Engineer: A target histidine, flanked by glutamates and leucines, sits at the heart of this site. The target is the co-chaperone DjlA N-terminal domain-containing protein from Alteromonadaceae, and the design is a 94-residue minibinder.

Target: MLKSLLQLFETKESEEQQKHTVELATAALLSEIMRADDNVTDSELKAYKTHLYKQFELSDDELKLLMEEGRMSAEEAVDLVQFTKIINQTCDPDQKRDILEGLWVIAYADNQLAPIEEHTIRRISDLLHVPHSHFIKAKLHVSPEN

Starting binder: PAEELYRAALEVAGRQLDPEDEERFRRIVERLREDPEVGEEIVSIFQVSAARRNPFVARYQSYRLLRKNGFSDEEARLFAKMMKNLMREYLRSQ

Predicted complex (target, then binder):
Amino acid sequence: MLKSLLQLFETKESEEQQKHTVELATAALLSEIMRADDNVTDSELKAYKTHLYKQFELSDDELKLLMEEGRMSAEEAVDLVQFTKIINQTCDPDQKRDILEGLWVIAYADNQLAPIEEHTIRRISDLLHVPHSHFIKAKLHVSPEN
Amino acid sequence: PAEELYRAALEVAGRQLDPEDEERFRRIVERLREDPEVGEEIVSIFQVSAARRNPFVARYQSYRLLRKNGFSDEEARLFAKMMKNLMREYLRSQ
Repeated sequence: MLKSLLQLFETKESEEQQKHTVELATAALLSEIMRADDNVTDSELKAYKTHLYKQFELSDDELKLLMEEGRMSAEEAVDLVQFTKIINQTCDPDQKRDILEGLWVIAYADNQLAPIEEHTIRRISDLLHVPHSHFIKAKLHVSPEN
Repeated sequence: PAEELYRAALEVAGRQLDPEDEERFRRIVERLREDPEVGEEIVSIFQVSAARRNPFVARYQSYRLLRKNGFSDEEARLFAKMMKNLMREYLRSQ
């Protein structure tokens, strides 16, 4: 590895880089919900695409790459903290609620909620420090039986 | 500092890519050398990816940067792949 790269750690992160880091962290968290039961359905993939496209206003090429990188980043992660830490550092409460809503949209994509998916969303919500009342509100807002 | 990152990426490309893709990668680097401001952004992307210990940050952000600066989808994907691979080697050496 090129050892001179170590000298570069003191550079200020730009606003654009922060936005793209949040995009990747969000995509990774959403991918974790899809992977929770080991079988990704077409409904879940459609919900994943639709949410990312809506939230970040991406081109088709950018969306495809973000989905690929989000899946791979989630797959290689030891835990979710690296993603939630980024979101906690850069997102306000409204943005966190949007992310939480996306998690529920994916979980309800086939109109059924698997227990492992709900457990995973609760864990993410706790890591994001979202109050329990907002967790319930987001779930009810997305639920097809509301 | 961009030049050192480019040289490291070219060394990885020589080990990993077939000759045709290596030549395509070399041409991408030559175009990047003509724009020092983009080079500074690439260095910043690598620093962020290292700080997050996540090589996919390097790939994702490099892709978007090159597309914004007029590179084709294929060119941006190839460069981004090499940035990810270089970041992986860097993180493994830590």

Analyst: None of these binders has been made or assayed, so structures and binding effects alike are predictions. Each round is compared with the template, the best design so far.

Engineer: The first substitution is E4P in binder helix 1, where E4 grazes target L2 and S4. What happens?

Analyst: A predicted loss. The binder cannot be placed with confidence, perhaps because proline disturbs the helix.

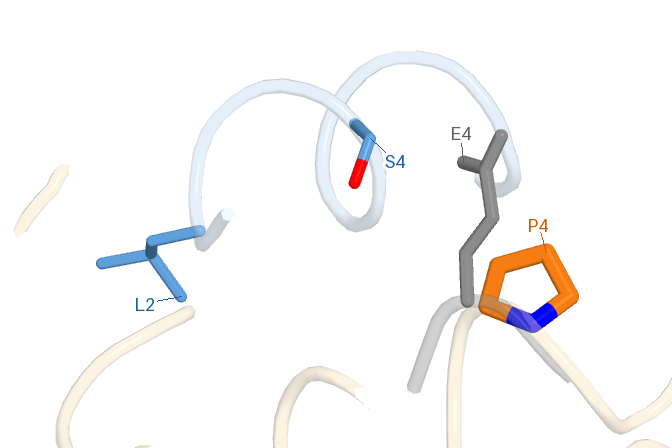
E4P near target L2 and S4, with the old side chain gray, the new one orange and target residues blue. Only one of the repeated predictions is pictured each time, with dashes for its possible hydrogen bonds; a bond that most other predictions lack is treated as absent in the text.

Engineer: And F56H, in helix 4? The phenylalanine lies against target E69, M72, S73 and E76.

Analyst: A large predicted gain, and F56H enters the template. Histidine still lies against M72, S73 and E76, and hydrogen-bonds to both glutamates. Binder K84 also gains a salt bridge to target E69. A polar ring probably suits this acidic patch better than a nonpolar one.

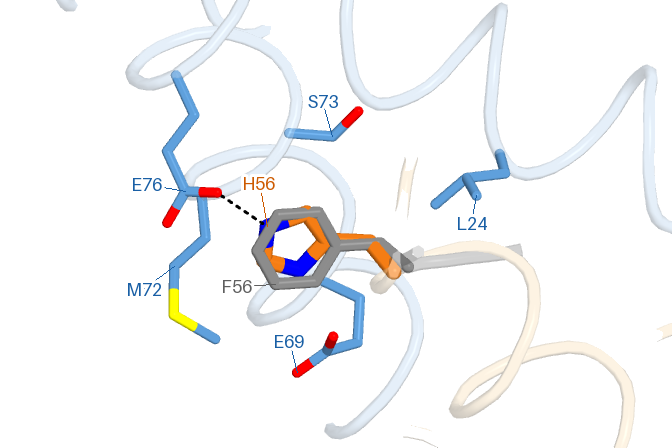
F56H among target E69, M72, S73 and E76.

Engineer: Next is E41R/Y60P. E41 in helix 3 brushes target S14. Y60 in helix 4 nestles among target H20, E23, L65 and L66, hydrogen-bonding to E23.

Analyst: The predicted loss is large. R41 forms a salt bridge with target E16, but P60 touches only target E69, and binder Q61 loses its bond to target T21. Proline probably vacates the tyrosine's site and strains the helix, though the substitutions are not separated.

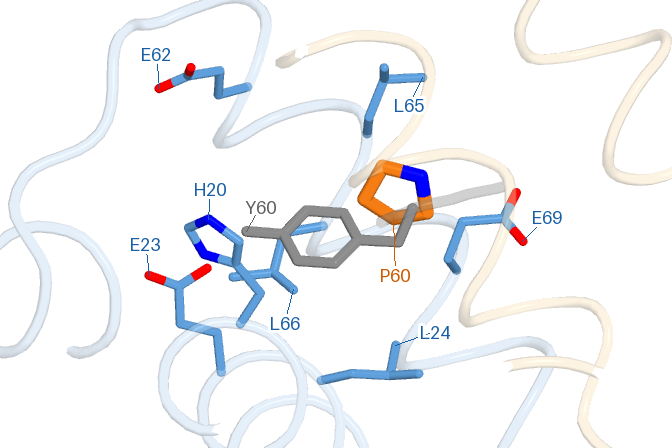
Y60P with target H20, E23, L65, L66 and E69.

Engineer: What about R64A? This helix 4 arginine leans on target H20 and E62 and forms salt bridges with E23 and E62.

Analyst: It brings a predicted loss. Alanine keeps only the H20 contact, so the missing salt bridges are the likely cost.

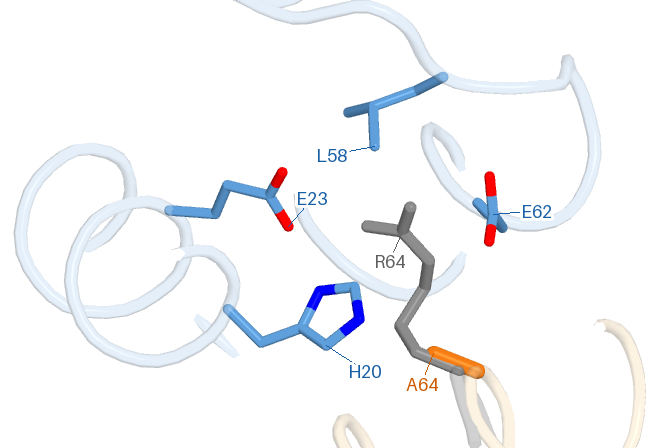
R64A beside target H20, E23 and E62.

Engineer: How does S44E/Y60W fare? S44 in helix 3 hydrogen-bonds to target Q17, and Y60 sits between target H20, E23 and the leucines.

Analyst: A large predicted loss. E44 keeps the Q17 bond, while W60 keeps the tyrosine's partners and adds target L58 and E62. These contacts do not explain the result, and either substitution could be responsible.

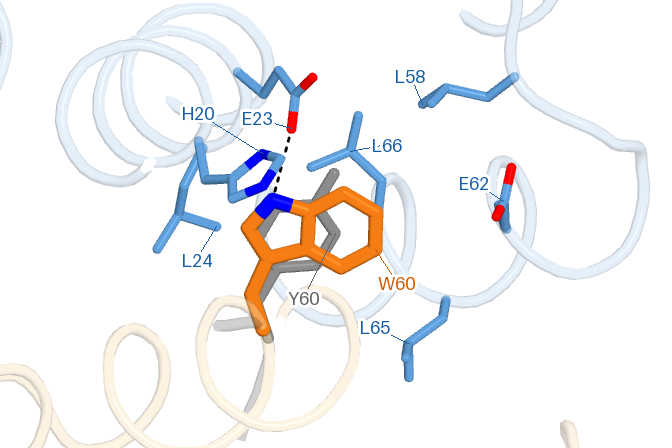
Y60W among target H20, E23, L58, E62, L65 and L66.

Engineer: Then N54S/Q61R. N54, in the loop before helix 4, hydrogen-bonds to target S73 and Q82. Q61, within that helix, touches target H20 and bonds to T21.

Analyst: This pair gives a large predicted loss, with no reliable bound arrangement. Serine may be too short or arginine too bulky, but there are no new contacts to judge by.

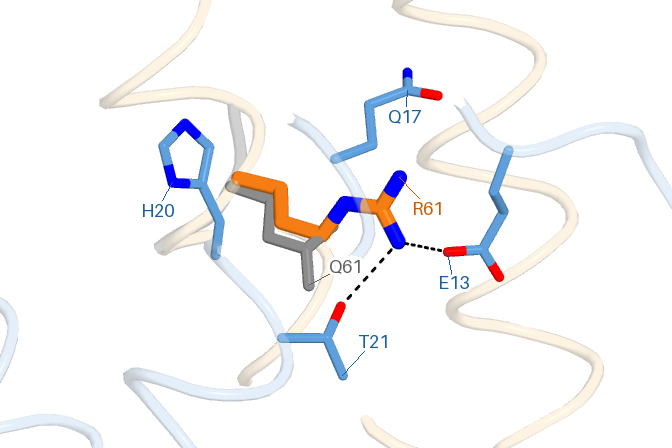
Q61R near target Q17, H20 and T21.

Engineer: And I45F/R67Q? I45 in helix 3 skims target Q17, and R67 in helix 4 forms a salt bridge with target D61.

Analyst: The result is a predicted loss. F45 still skims Q17, while Q67 gives up the bridge and just reaches target E62. New hydrogen bonds to target Q17 and H20 appear elsewhere, so the cause is unclear.

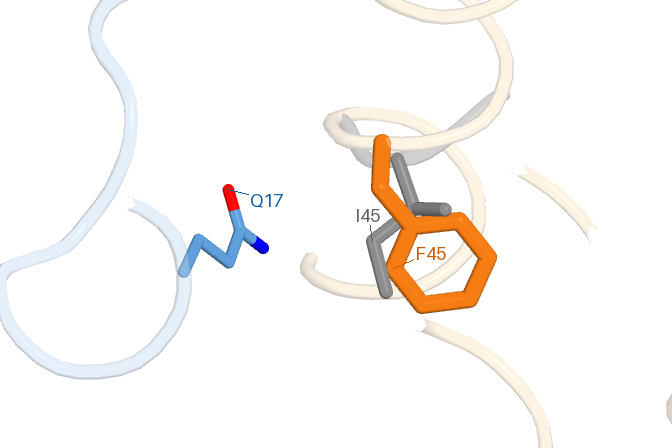
I45F beside target Q17.

Engineer: What does Y60K do alone, replacing the ring that meets target H20, E23, L65 and L66?

Analyst: It causes a large predicted loss, and the binder's placement becomes uncertain. Lysine could in principle pair with E23, but charge is apparently no replacement for the tyrosine's fit.

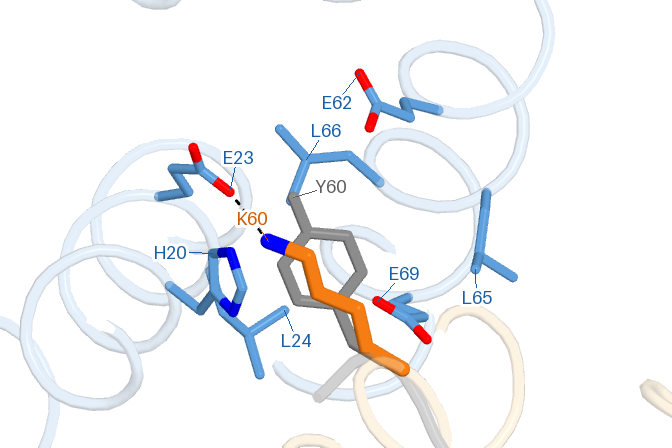
Y60K with target H20, E23, L65 and L66.

Engineer: Y60Q/K68R changes that same tyrosine, plus a helix 4 lysine in light contact with target E16.

Analyst: A large predicted loss follows. Q60 bonds to target E23 and the H20 backbone, and R68 pairs with E16. However, position 60 no longer meets the leucines, and binder R64 loses its bridge to target E62. Hydrogen bonding at 60 seems insufficient, though K68R may contribute.

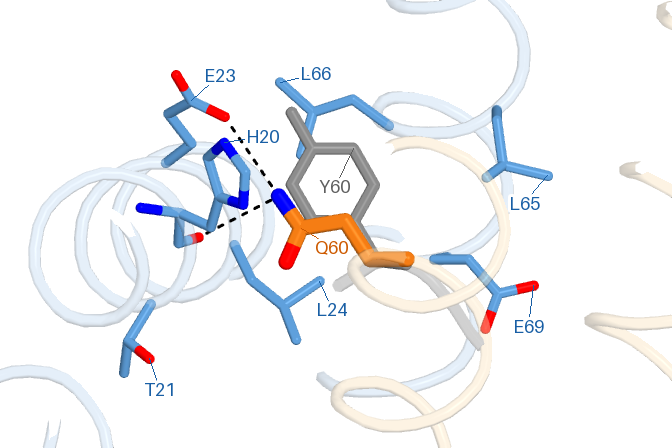
Y60Q with target H20, E23, L65 and L66.

Engineer: Next, F46H/R64K. F46 in helix 3 rests on target L2 and L6, while R64 bridges target E23 and E62.

Analyst: The predicted loss is large. H46 shifts to target F9, and binder L86 loses target L2. K64 bridges only E23, though it still touches E62. Poorer nonpolar packing and reduced charge pairing may both matter.

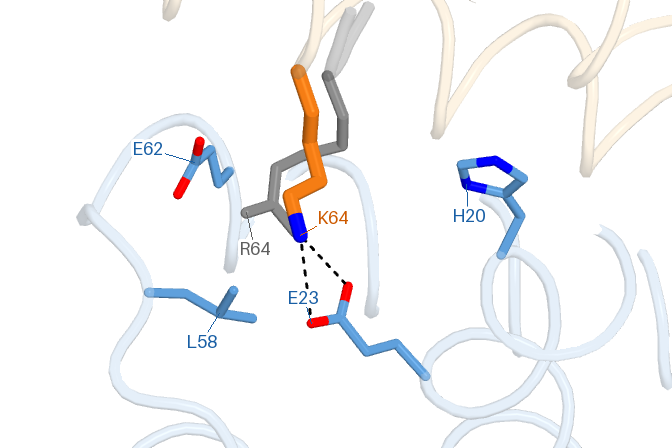
R64K beside target H20, E23 and E62.

Engineer: What of P1S/N54V? The binder's first residue grazes target L5, and N54 bonds to target S73 and Q82.

Analyst: They produce a large predicted loss. S1 remains marginal, V54 touches Q82 without either hydrogen bond, and binder R64 loses its bridge to target E23. The loop's bonds may help position helix 4, although N54V is not isolated here.

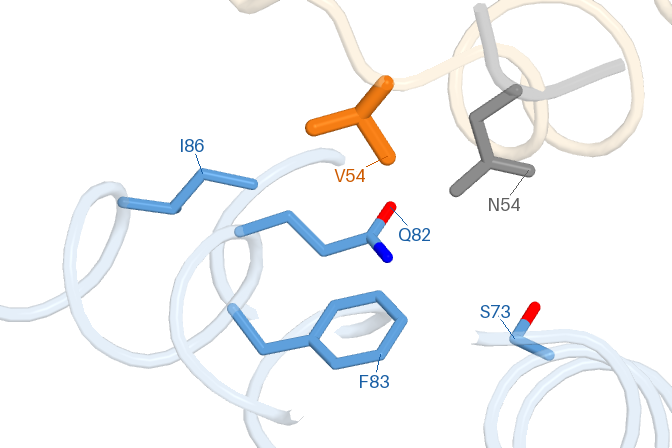
N54V near target S73 and Q82.

Engineer: And E4K/L86N? E4 lightly meets target M1, S4 and L5, and L86 in helix 5 rests on target L2.

Analyst: Predicted binding is essentially unchanged, so the template stays. K4 settles against M1, and N86 has no lasting partner. Both positions look peripheral, unless their effects cancel.

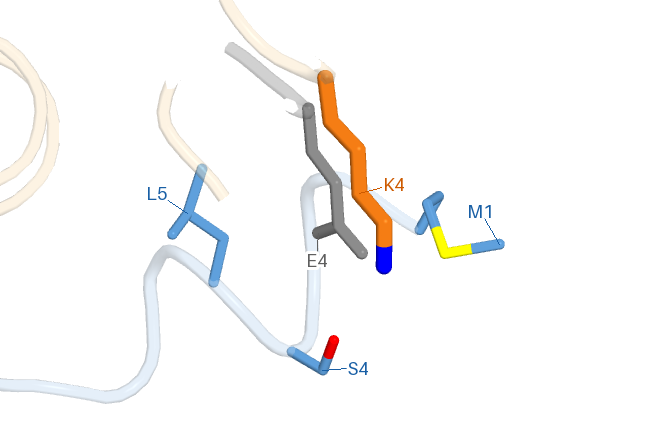
E4K near target M1, S4 and L5.

Engineer: Now I45N/H56Y. I45 skims target Q17, and H56 bonds to target E69 and E76.

Analyst: That is a large predicted loss. N45 gains a bond to Q17, and Y56 keeps the E76 bond, but both position 56 and binder K84 lose their links to E69. As with phenylalanine, the ring fails to join the two glutamates, a plausible cause, though I45N may share responsibility.

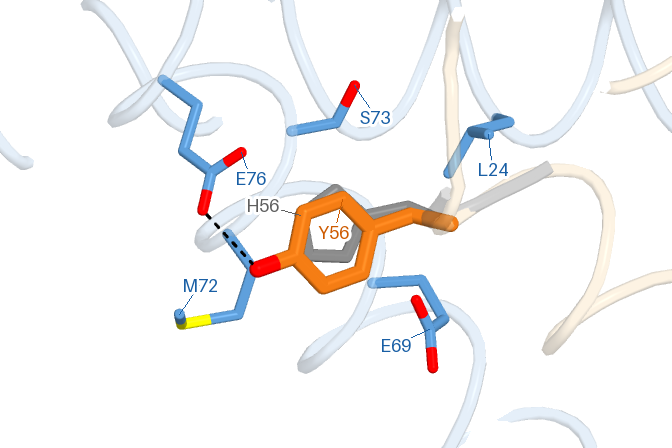
H56Y among target E69, M72, S73 and E76.

Engineer: How about R67M, at the arginine paired with target D61?

Analyst: The prediction stays about level, and the template is kept. Methionine finds no steady contact, so that bridge seems dispensable and probably does not explain the I45F/R67Q result.

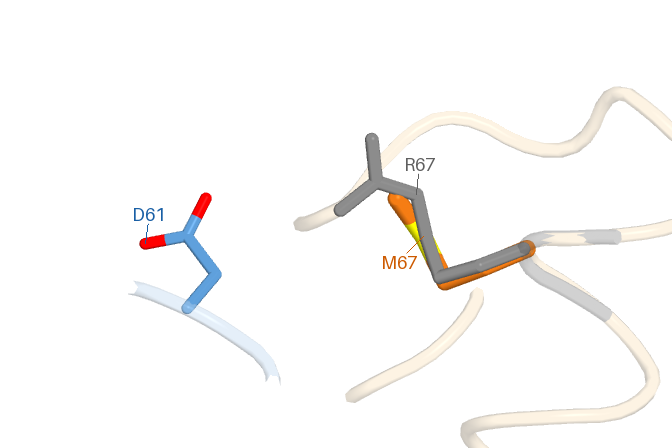
R67M beside target D61.

Engineer: E4D shortens the glutamate that brushes target M1, S4 and L5. What follows?

Analyst: No appreciable predicted change, and it is not carried forward. Aspartate brushes S4 and L5. With either charge apparently tolerated, the proline result looks like a backbone effect.

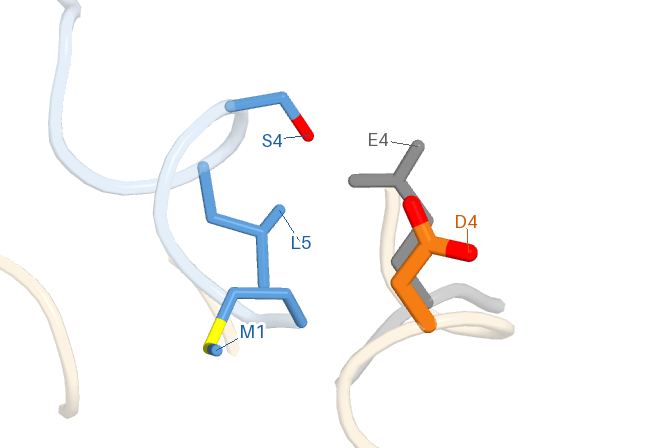
E4D near target M1, S4 and L5.

Engineer: Then Q61L/D73N. Q61 touches target H20 and bonds to T21, while D73 in helix 5 lies against target D61, another acid.

Analyst: A predicted gain, and both substitutions join the template. L61 rests on target Q17 and H20 without the T21 bond, and N73 still touches target D61. Nonpolar packing, relief of charge repulsion or both could account for it.

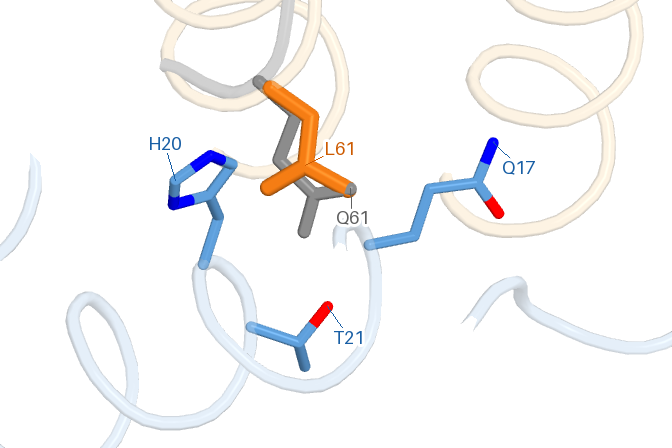
Q61L with target Q17, H20 and T21.

Engineer: And R59L/K84M? R59 in helix 4 and K84 in helix 5 both form salt bridges with target E69, and R59 also leans on target L65.

Analyst: Predicted binding holds roughly steady, so the template stands. L59 lies against L65 and E69, M84 hardly reaches E69, and binder R77 picks up L65. Packing may compensate for the bridges, or they may contribute little.

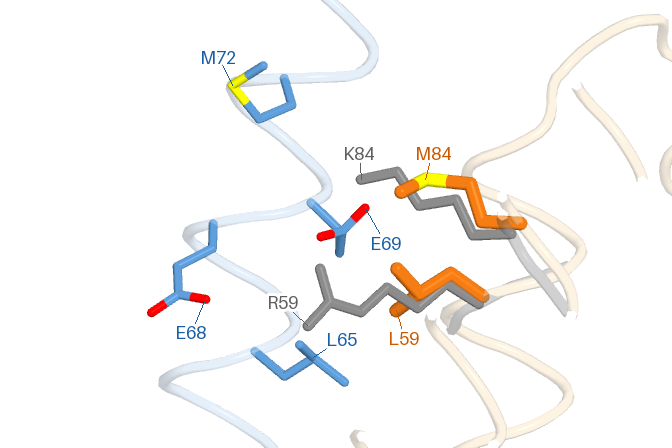
R59L/K84M near target L65, E68, E69 and M72.

Engineer: Which design is best overall?

Analyst: The one carrying F56H/Q61L/D73N, a large predicted gain over the start, with a confidently modelled interface.

Final binder: PAEELYRAALEVAGRQLDPEDEERFRRIVERLREDPEVGEEIVSIFQVSAARRNPHVARYLSYRLLRKNGFSNEEARLFAKMMKNLMREYLRSQ

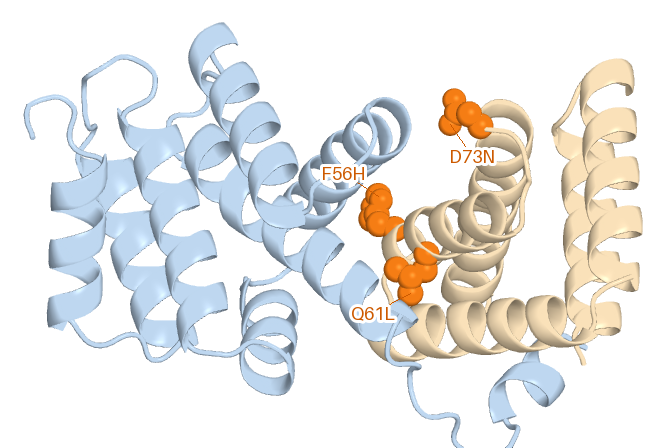
The final complex, with the target pale blue, the binder pale orange and the F56H/Q61L/D73N side chains as orange spheres.

Engineer: So what does this target want from a binder?

Analyst: The predictions favor an interface carried by binder helix 4. Histidine at 56 links target E69 and E76, tyrosine at 60 combines leucine packing with a bond to target E23, and arginine at 64 spans target E23 and E62. Leucine at 61 and neutral asparagine at 73 are favored as a pair. Paired substitutions also suggest keeping binder N54 for its hydrogen bonding and F46 against the target's N-terminal leucines.

The salt bridges from binder R59, R67 and K84 appear replaceable, and position 4 accepts either charge. The predictions argue against proline in the helices, shorter side chains at 64, rings at 56 that cannot bond to both glutamates, and replacing Y60, since every variant that does so shows a large predicted loss.